# Antibody substitutions against ribosomal protein uS15

The target is small ribosomal subunit protein uS15 from Verrucomicrobiota.

Target sequence: MTQGIDKQQIIEDFKINPKDTGSSEVQIALVTARIKHLTGHLKLHPKDFHSRKGLIALTNLRRKHLNYLKKKDLEKYNDMLQRLSLRR

Starting antibody Fv, numbered sequentially along the heavy (H:) and light (L:) chains: VH: EVQLVESGAEVKKPGASVKVSCKASGYTFTDYRLHWVRQAPGQRLEWMGWINTSSGTTKYSQKFQDRVTITRDTSASTAYMELSSLRSEDTAIYYCARPRLFKGLDGDDDEEDTQSYWGQGTLVTVSS VL: QSALTQPASVSGSPGQSITISCTGTSSDTRFDNYVSWFQQHPGKAPKLMLYDVIDRPSGVSSRFSGSKSGNTASLTISGLQAEDEADYYCSSQRINGELVFGGGTKLTVL

Predicted complex (target, then binder):
């Protein structure tokens, strides 16, 4: 059974308006879900160096989106950290 | 040391409301969201909602969204959960909880960030 | 709504190992990477025993270990002791912060 990331549900949970599919909030949530999935995989397969490189890339991408949101709207940035259980 | 201290037990009649408080200490209140979770006697844990303690934004369980209100007072480092239109099946222990943070593979754990902290629980009894 | 399914009860003798399962419903449960386990003694708040499937908070005995296969996470308690008798709940956190709990498993020792 394939355990995939439910992109539609994440978009629904994080959209900032009914048509939002690409806001910083949606993008940070989608990338975070991918990071969490890949992190769990690597806990069970620690020598999968290909996946580890992918995780680093995703972490950098999330940082880029978070930095943009922080500059644009500090309150939304803080809100997203709490919603996603992320360290400051 | 992180502590969550809840208000005392309550006895209510059907149709009334109850407001339970959760005072946090030992950490920066606005850095962590707080959850409310209840447990009826002999029953499973049941998530009610969370509050972003910095912004006051909330998310509620679909089951409770019409009757629950979660608020906070940042100057008192205190969160509140109010449940209205009480019924006998709302008899339960109500917990506040501070969740752990997401841990990456190569981030070193701060023991505080990887712990889950719970209040002592507040018994609310709804009887006619 | 999605649920996490646990057996209602499990039992073992002192010194034995036991395993408690926690199964998510379908591929949309979102517990696959972030299952936590809580121990609850009567009249007490839940205590976190495992998080992120396999990790233990400081102060939790290495007798408690976790694993996952597909949609099923497992808590294993080795060297069973009388104080392990309690209710055990698995939990998952959805990306939006929503918590999902299993129905709980009563562990009886002896």
């Amino acid at each position: 059974m394939t355990q995939g990331i439910d992109k539609q549900q994440i978009i629904e949970d994080f959209k900032i308006n009914p048509k939002d599919t690409g806001s910083s909030e949606v993008q940070i949530a989608l990338v975070t879900a991918r990071i969490k999935h890949l992190t769990g995989h690597l806990k069970l397969h620690p020598k999968d160096f290909h996946s580890r490189k992918g995780l680093i890339a995703l972490t950098n991408l999330r940082r880029k989106h978070l930095n943009y949101l922080k500059k644009k709207d500090l309150e939304k940035y803080n809100d997203m950290l709490q919603r996603l259980s992320l360290r400051r | 040391e992180v502590q969550l201290v809840e208000s005392g037990a309550e006895v209510k009649k059907p149709g009334a409301s109850v407001k339970v408080s959760c005072k946090a200490s030992g950490y920066t209140f606005t850095d962590y969201r707080l959850h409310w979770v209840r447990q009826a006697p002999g029953q499973r844990l049941e998530w009610m909602g969370w509050i972003n303690t910095s912004s006051g934004t909330t998310k509620y369980s679909q089951k409770f969204q019409d009757r629950v209100t979660i608020t906070r007072d940042t100057s008192a480092s205190t969160a509140y959960m109010e449940l209205s239109s009480l019924r006998s099946e709302d008899t339960a222990i109500y917990y506040c909880a501070r969740p752990r943070l997401f841990k990456g593979l190569d981030g070193d754990d701060d023991e505080e960030d990887t712990q889950s902290y719970w209040g002592q629980g507040t018994l609310v009894t709804v009887s006619s | 709504q999605s649920a996490l399914t646990q057996p209602a009860s499990v039992s073992g003798s002192p010194g034995q190992s036991i395993t408690i399962s926690c199964t998510g419903t379908s591929s949309d449960t979102r517990f696959d990477n972030y299952v936590s386990w809580f121990q609850q003694h009567p009249g007490k708040a839940p205590k976190l025993m495992l998080y992120d499937v396999i990790d233990r908070p400081s102060g939790v005995s290495s007798r408690f270990s976790g694993s996952k296969s597909g949609n099923t996470a497992s808590l294993t308690i080795s060297g069973l002791q009388a104080e392990d008798e309690a209710d055990y709940y698995c939990s998952s956190q959805r990306i939006n912060g929503e918590l999902v709990f299993g129905g709980g498993t009563k562990l009886t020792v002896l």

All structures and binding effects here are computed predictions, not measurements.

## Contacts across the loops

How would you rate H:Ser55 to Thr with L:Ser27 to Leu: helpful, harmful or neutral?

Result: Predicted to be neutral, so the start remains the working design, the one each candidate is built on and compared with. In CDR-H2, H:Thr55 rests against target Glu75 and Asp79, where serine only grazed Asp79. In CDR-L1, leucine brushes target Gly4 and Asp6, where serine had no stable contact.

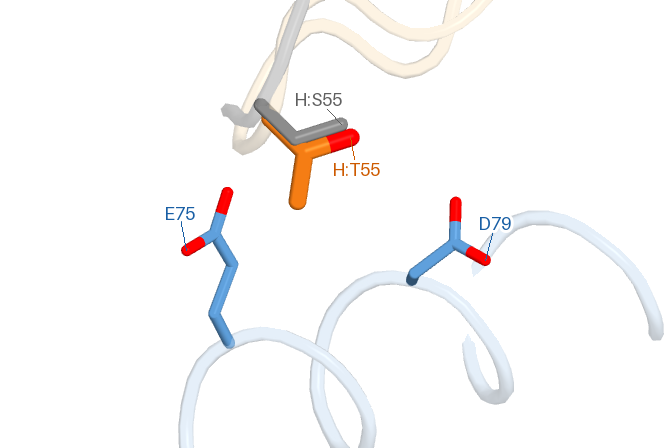
H:Ser55 to Thr beside Glu75 and Asp79, with the old side chain gray, the new one orange and target residues blue. Throughout, dashed lines are the polar contacts of just the one model drawn; the description keeps to bonds found in a majority of the models.

Should you expect L:Asp28 to Thr with L:Gly97 to Met to boost binding?

Result: No, expect a decline; both are dropped. L:28, in CDR-L1, has no lasting contact either way. In CDR-L3, methionine presses against target Arg83 and Leu84, where glycine only skimmed Arg83. Crowding is possible, but either substitution could be responsible.

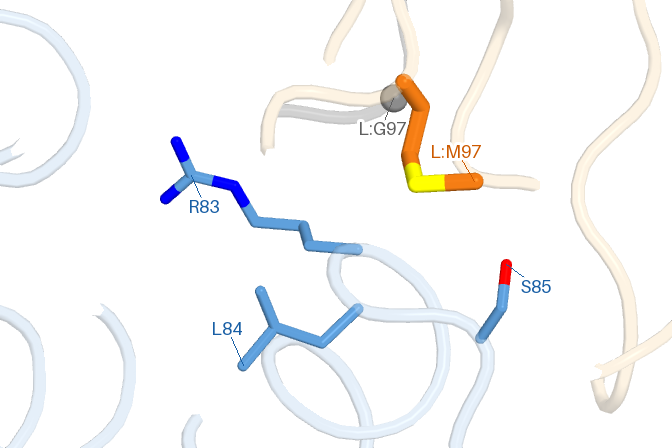
L:Gly97 to Met near target Arg83, Leu84 and Ser85.

Is the candidate with L:Asn33 to Tyr and L:Tyr34 to Leu better, worse or tied?

Result: Predicted better, and it becomes the working design. Both original CDR-L1 residues lay against target Lys36 and hydrogen-bonded to its backbone. Those bonds vanish: L:Leu34 still touches Lys36, while L:Tyr33 makes no stable contact. L:Ile95 gains target Phe14 but loses Ile10 and Leu84. The contacts do not explain the improvement.

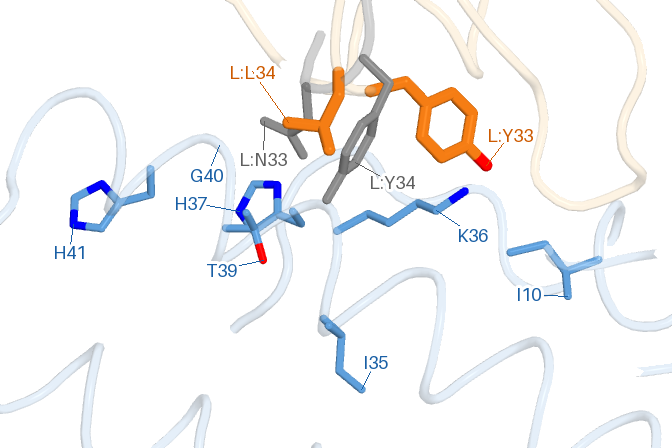
L:Asn33 to Tyr and L:Tyr34 to Leu near target Lys36, His37 and Gly40.

Does H:Ser116 to Asp with L:Gly97 to Ala help, hurt or make no difference?

Result: It is predicted to help, and both are carried forward. H:116, in CDR-H3, stays clear of the target, and L:Ala97 grazes target Arg83 as glycine did. Nearby, L:Asn96 switches its hydrogen bond from target Asp13 to Arg83, and L:Ile95 regains Ile10. CDR-L3 may sit more favorably, though neither substitution can take sole credit.

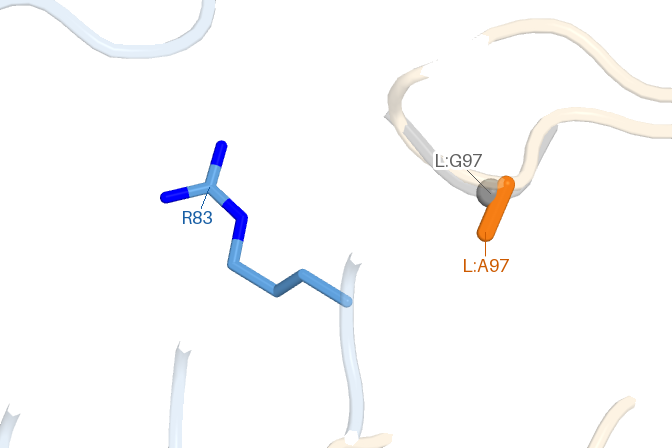
L:Gly97 to Ala beside target Arg83.

Is a boost in binding likely from L:Asp32 to Arg with L:Arg94 to Pro?

Result: No, a decline is predicted, and the working design stands. In CDR-L1, L:Arg32 brushes target Gly4, Asp6 and His37, where aspartate had no firm contact by this stage. L:Pro94 gives up a faint touch with target Gln9. Proline restricts the backbone and may distort CDR-L3, since hydrogen bonds from L:Gln93 to target Ser85 and L:Asn96 to Arg83 both disappear.

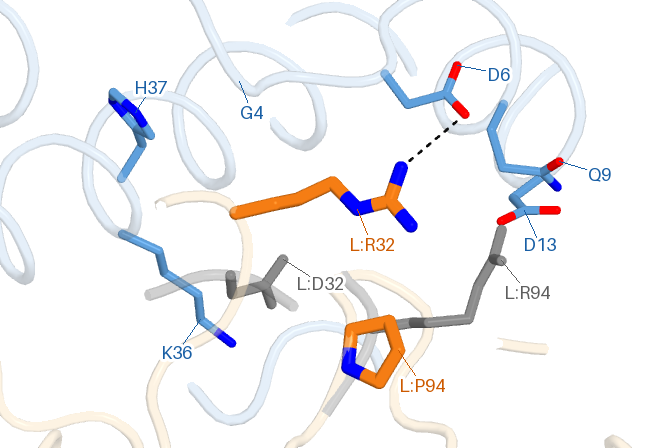
L:Asp32 to Arg and L:Arg94 to Pro near target Gly4, Asp6, Gln9 and His37.

Which tag fits H:Asp31 to Ser with L:Asp32 to Tyr: better, worse or tie?

Result: A predicted tie; neither is kept. In CDR-H1, serine replaces a salt bridge to target Arg88 with glancing contacts to Gln82 and Arg88. L:32 stays unengaged. The salt bridge appears dispensable.

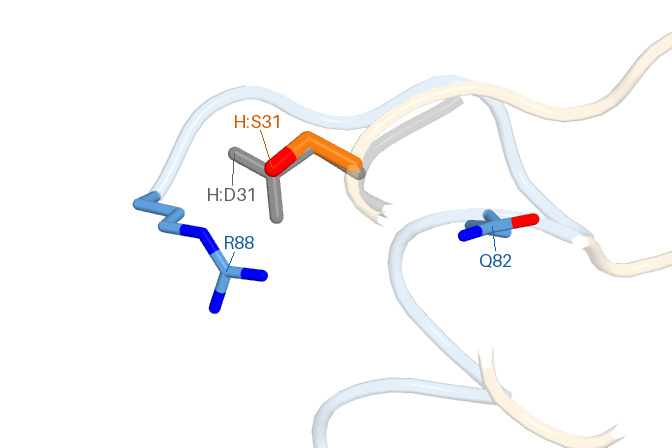
H:Asp31 to Ser near target Gln82 and Arg88.

## Around the target's C-terminal and N-terminal ends

How does H:Asn52 to Thr rate: helpful, harmful or neutral?

Result: Predicted to help, and it joins the working design. This CDR-H2 threonine preserves asparagine's hydrogen bond to target Asp79 and contact with Gln82, and also nestles against Asp79. H:Arg33 gains contact with Gln82 and a bond to the Arg83 backbone. A compact side chain offering both hydroxyl and methyl groups probably fits this helix more snugly.

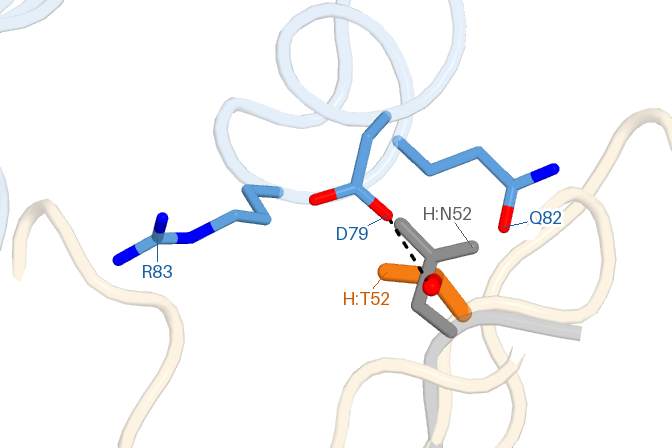
H:Asn52 to Thr beside target Asp79, Gln82 and Arg83.

Should you expect stronger binding from L:Leu34 to Ala with L:Ala97 to Tyr?

Result: No, expect weaker binding; both are set aside. L:Ala34 loses leucine's light contacts with target Lys36 and Gly40. L:Tyr97 reaches further than alanine, hydrogen-bonding to Lys36 and lying against Leu84 and Ser85, but the bonds from L:Gln93 to Ser85 and L:Asn96 to Arg83 break. As with methionine, bulk at L:97 may be unwelcome, though neither was tested alone.

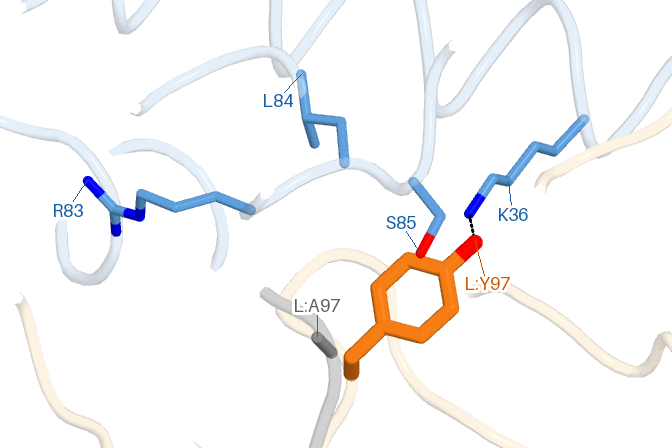
L:Ala97 to Tyr among target Lys36, Arg83, Leu84 and Ser85.

Would you tag H:Leu101 to Ala as better, worse or tied?

Result: Tied in the prediction, so leucine stays. Shortening this CDR-H3 side chain removes contact with target Ser85 but retains Arg87, suggesting that the extra carbons contribute little.

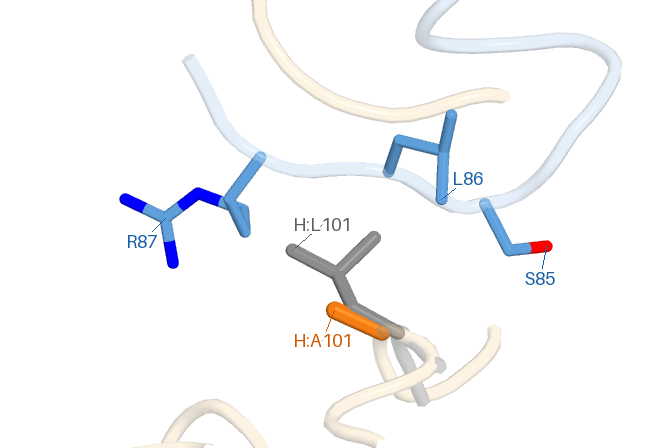
H:Leu101 to Ala near target Ser85, Leu86 and Arg87.

Does L:Ser27 to Arg help, hurt or leave binding unchanged?

Result: Predicted binding is about the same, and serine stays. Arginine reaches across to form a salt bridge with target Asp6, where serine made no lasting contact. At this edge of the interface, water may compete well for both charges.

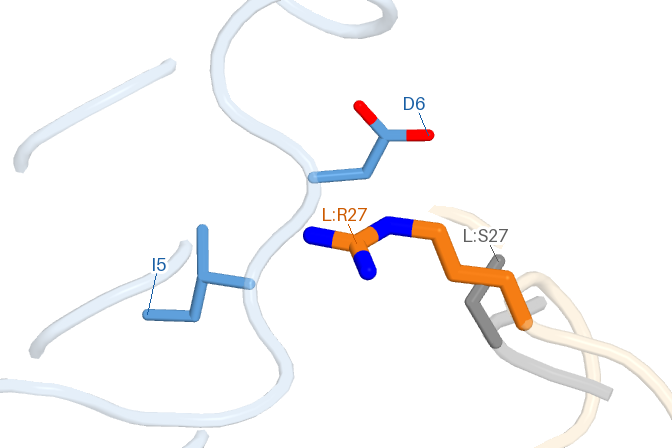
L:Ser27 to Arg near target Ile5 and Asp6.

Should H:Thr52 to Arg be expected to boost binding?

Result: No, a large decline is predicted, and threonine stays. Arginine still touches target Gln82 but abandons Asp79, bonding instead to the backbone of Leu81, Leu84 and Leu86. H:Arg33 loses a backbone bond to Gln82, H:Ser55 loses Glu75, and H:Thr57 loses its bond to Asp79. The long side chain seems to displace a network that asparagine and threonine both allow.

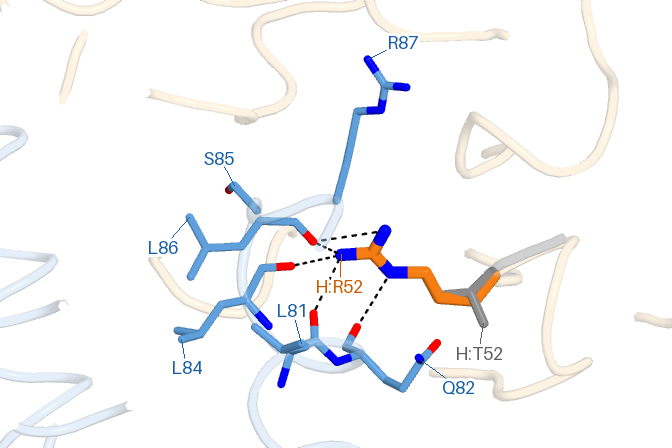
H:Thr52 to Arg near target Leu81, Gln82, Leu84 and Leu86, with the old binder overlaid on the new pose.

Is L:Asn96 to Tyr better, worse or a tie?

Result: Predicted worse, so asparagine stays. The ring extends this CDR-L3 contact from target Asp13 and Phe14 to Gln9 and Ile10, and H:Lys59 gains a salt bridge with Asp13. However, the hydrogen bond to target Arg83 is lost, which may matter more than the added surface.

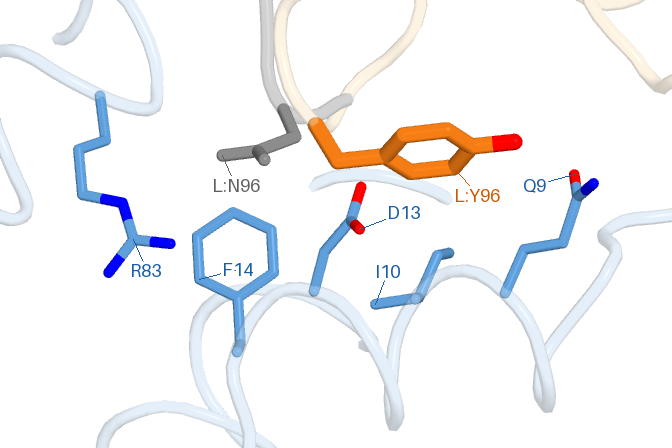
L:Asn96 to Tyr among target Gln9, Ile10, Asp13, Phe14 and Arg83.

## The central helix and the interface rim

How would you rate H:Tyr32 to His with L:Gln93 to Ser: helpful, harmful or neutral?

Result: Predicted neutral; the working design is unchanged. Either ring at H:32, in CDR-H1, only grazes target Gln82. The shorter L:Ser93 loses glutamine's hydrogen bond to target Ser85, so losing that bond probably does not by itself explain the earlier declines.

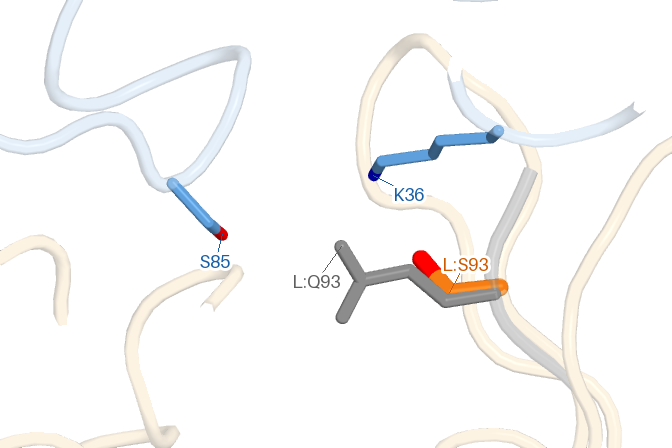
L:Gln93 to Ser near target Lys36 and Ser85.

Would you expect a boost from H:Tyr32 to Phe with H:Leu105 to Phe?

Result: No, expect little change; neither is adopted. H:32 still just skims target Gln82. In CDR-H3, H:Phe105 retains leucine's contacts with target Leu42, Lys43 and Leu55 while trading Thr39 for Pro46 and Arg52. This patch seems to accept either hydrophobic side chain.

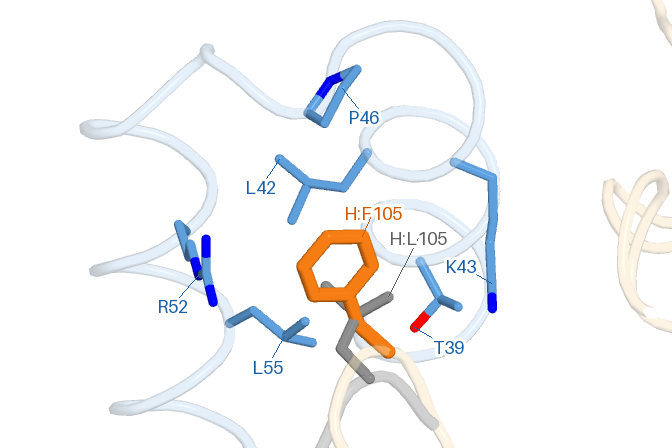
H:Leu105 to Phe among target Thr39, Leu42, Lys43, Pro46, Arg52 and Leu55.

Which tag suits L:Tyr33 to Phe: better, worse or tie?

Result: A predicted tie, and tyrosine stays. Its faint contacts with target Ile10 and Ala33 disappear on removing the hydroxyl, which therefore seems unimportant.

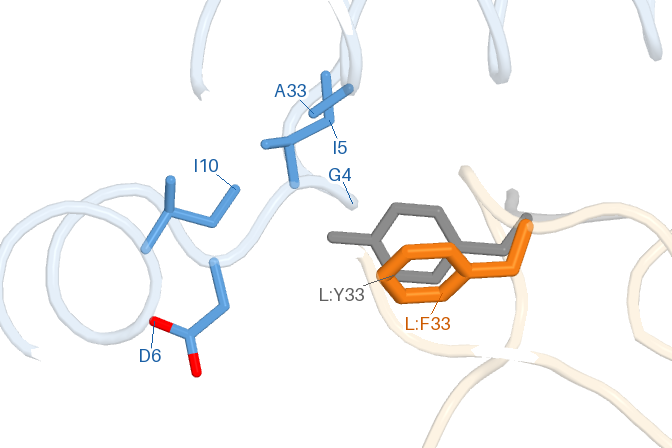
L:Tyr33 to Phe near target Gly4, Ile5, Ile10 and Ala33.

Does H:Tyr32 to Arg with L:Asp32 to Phe help, hurt or make no difference?

Result: No real difference is predicted, and both are dropped. H:Arg32 brushes target Gln82 as tyrosine did. L:Phe32 loses the contact aspartate now makes with target Gly4, and L:Gln93 loses its bond to Ser85. Neither substituted position appears to carry much of the interface.

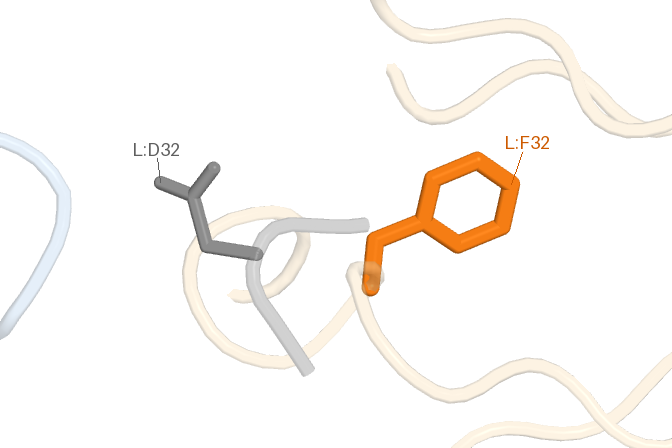
L:Asp32 to Phe, with the old binder overlaid on the new pose and no target residue close enough to draw.

Should you expect H:Ser54 to Thr with L:Asp52 to Asn to strengthen binding?

Result: No, expect about the same; the working design stands. In CDR-H2, H:Thr54 firms up serine's loose contacts with target Asn78 and Gln82 and hydrogen-bonds to Asp79. H:Arg33 loses a backbone bond to Gln82, however, perhaps offsetting this. L:52, in CDR-L2, only grazes target Lys43 with or without its charge.

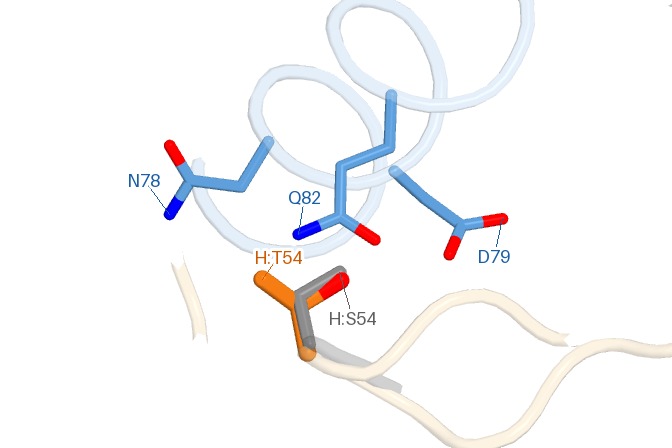
H:Ser54 to Thr beside target Asn78, Asp79 and Gln82.

## What uS15 wants from a binder

The best design carries L:Asn33 to Tyr, L:Tyr34 to Leu, H:Ser116 to Asp, L:Gly97 to Ala and H:Asn52 to Thr. It is predicted to bind far better than the start, with a confidently modelled interface.

Its sequence: VH: EVQLVESGAEVKKPGASVKVSCKASGYTFTDYRLHWVRQAPGQRLEWMGWITTSSGTTKYSQKFQDRVTITRDTSASTAYMELSSLRSEDTAIYYCARPRLFKGLDGDDDEEDTQDYWGQGTLVTVSS VL: QSALTQPASVSGSPGQSITISCTGTSSDTRFDYLVSWFQQHPGKAPKLMLYDVIDRPSGVSSRFSGSKSGNTASLTISGLQAEDEADYYCSSQRINAELVFGGGTKLTVL

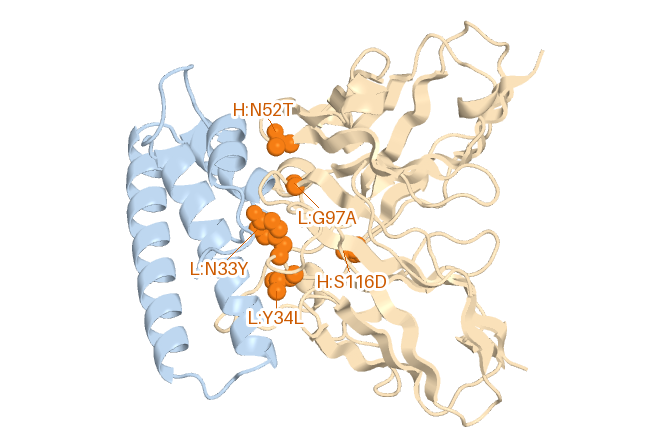
The final complex, with the target pale blue, the binder pale orange and side chains that differ from the start as orange spheres.

The predictions favor a polar network around target Asp79, Gln82, Arg83 and Ser85. It draws on H:Arg33, the small hydroxyl side chains of CDR-H2, especially H:Thr52, and an amide at L:96.

Hydrophobic residues cover the other patches. H:Phe102 meets target Ile35, Lys36 and Thr39; leucine or phenylalanine at H:105 meets Leu42 and Leu55; and L:Ile95 meets Ile10, Phe14, Thr32 and Ala33. H:Arg33, H:Phe102 and L:Ile95 were never substituted, so their importance is inferred from contacts alone.

The predictions argue against arginine at H:52 and tyrosine at L:96 and, less certainly, against bulk at L:97 or proline at L:94. Peripheral salt bridges to target Asp6 or Arg88 appear to add little. They favor compact side chains that preserve their neighbors' hydrogen bonds over larger ones that simply touch more of the target.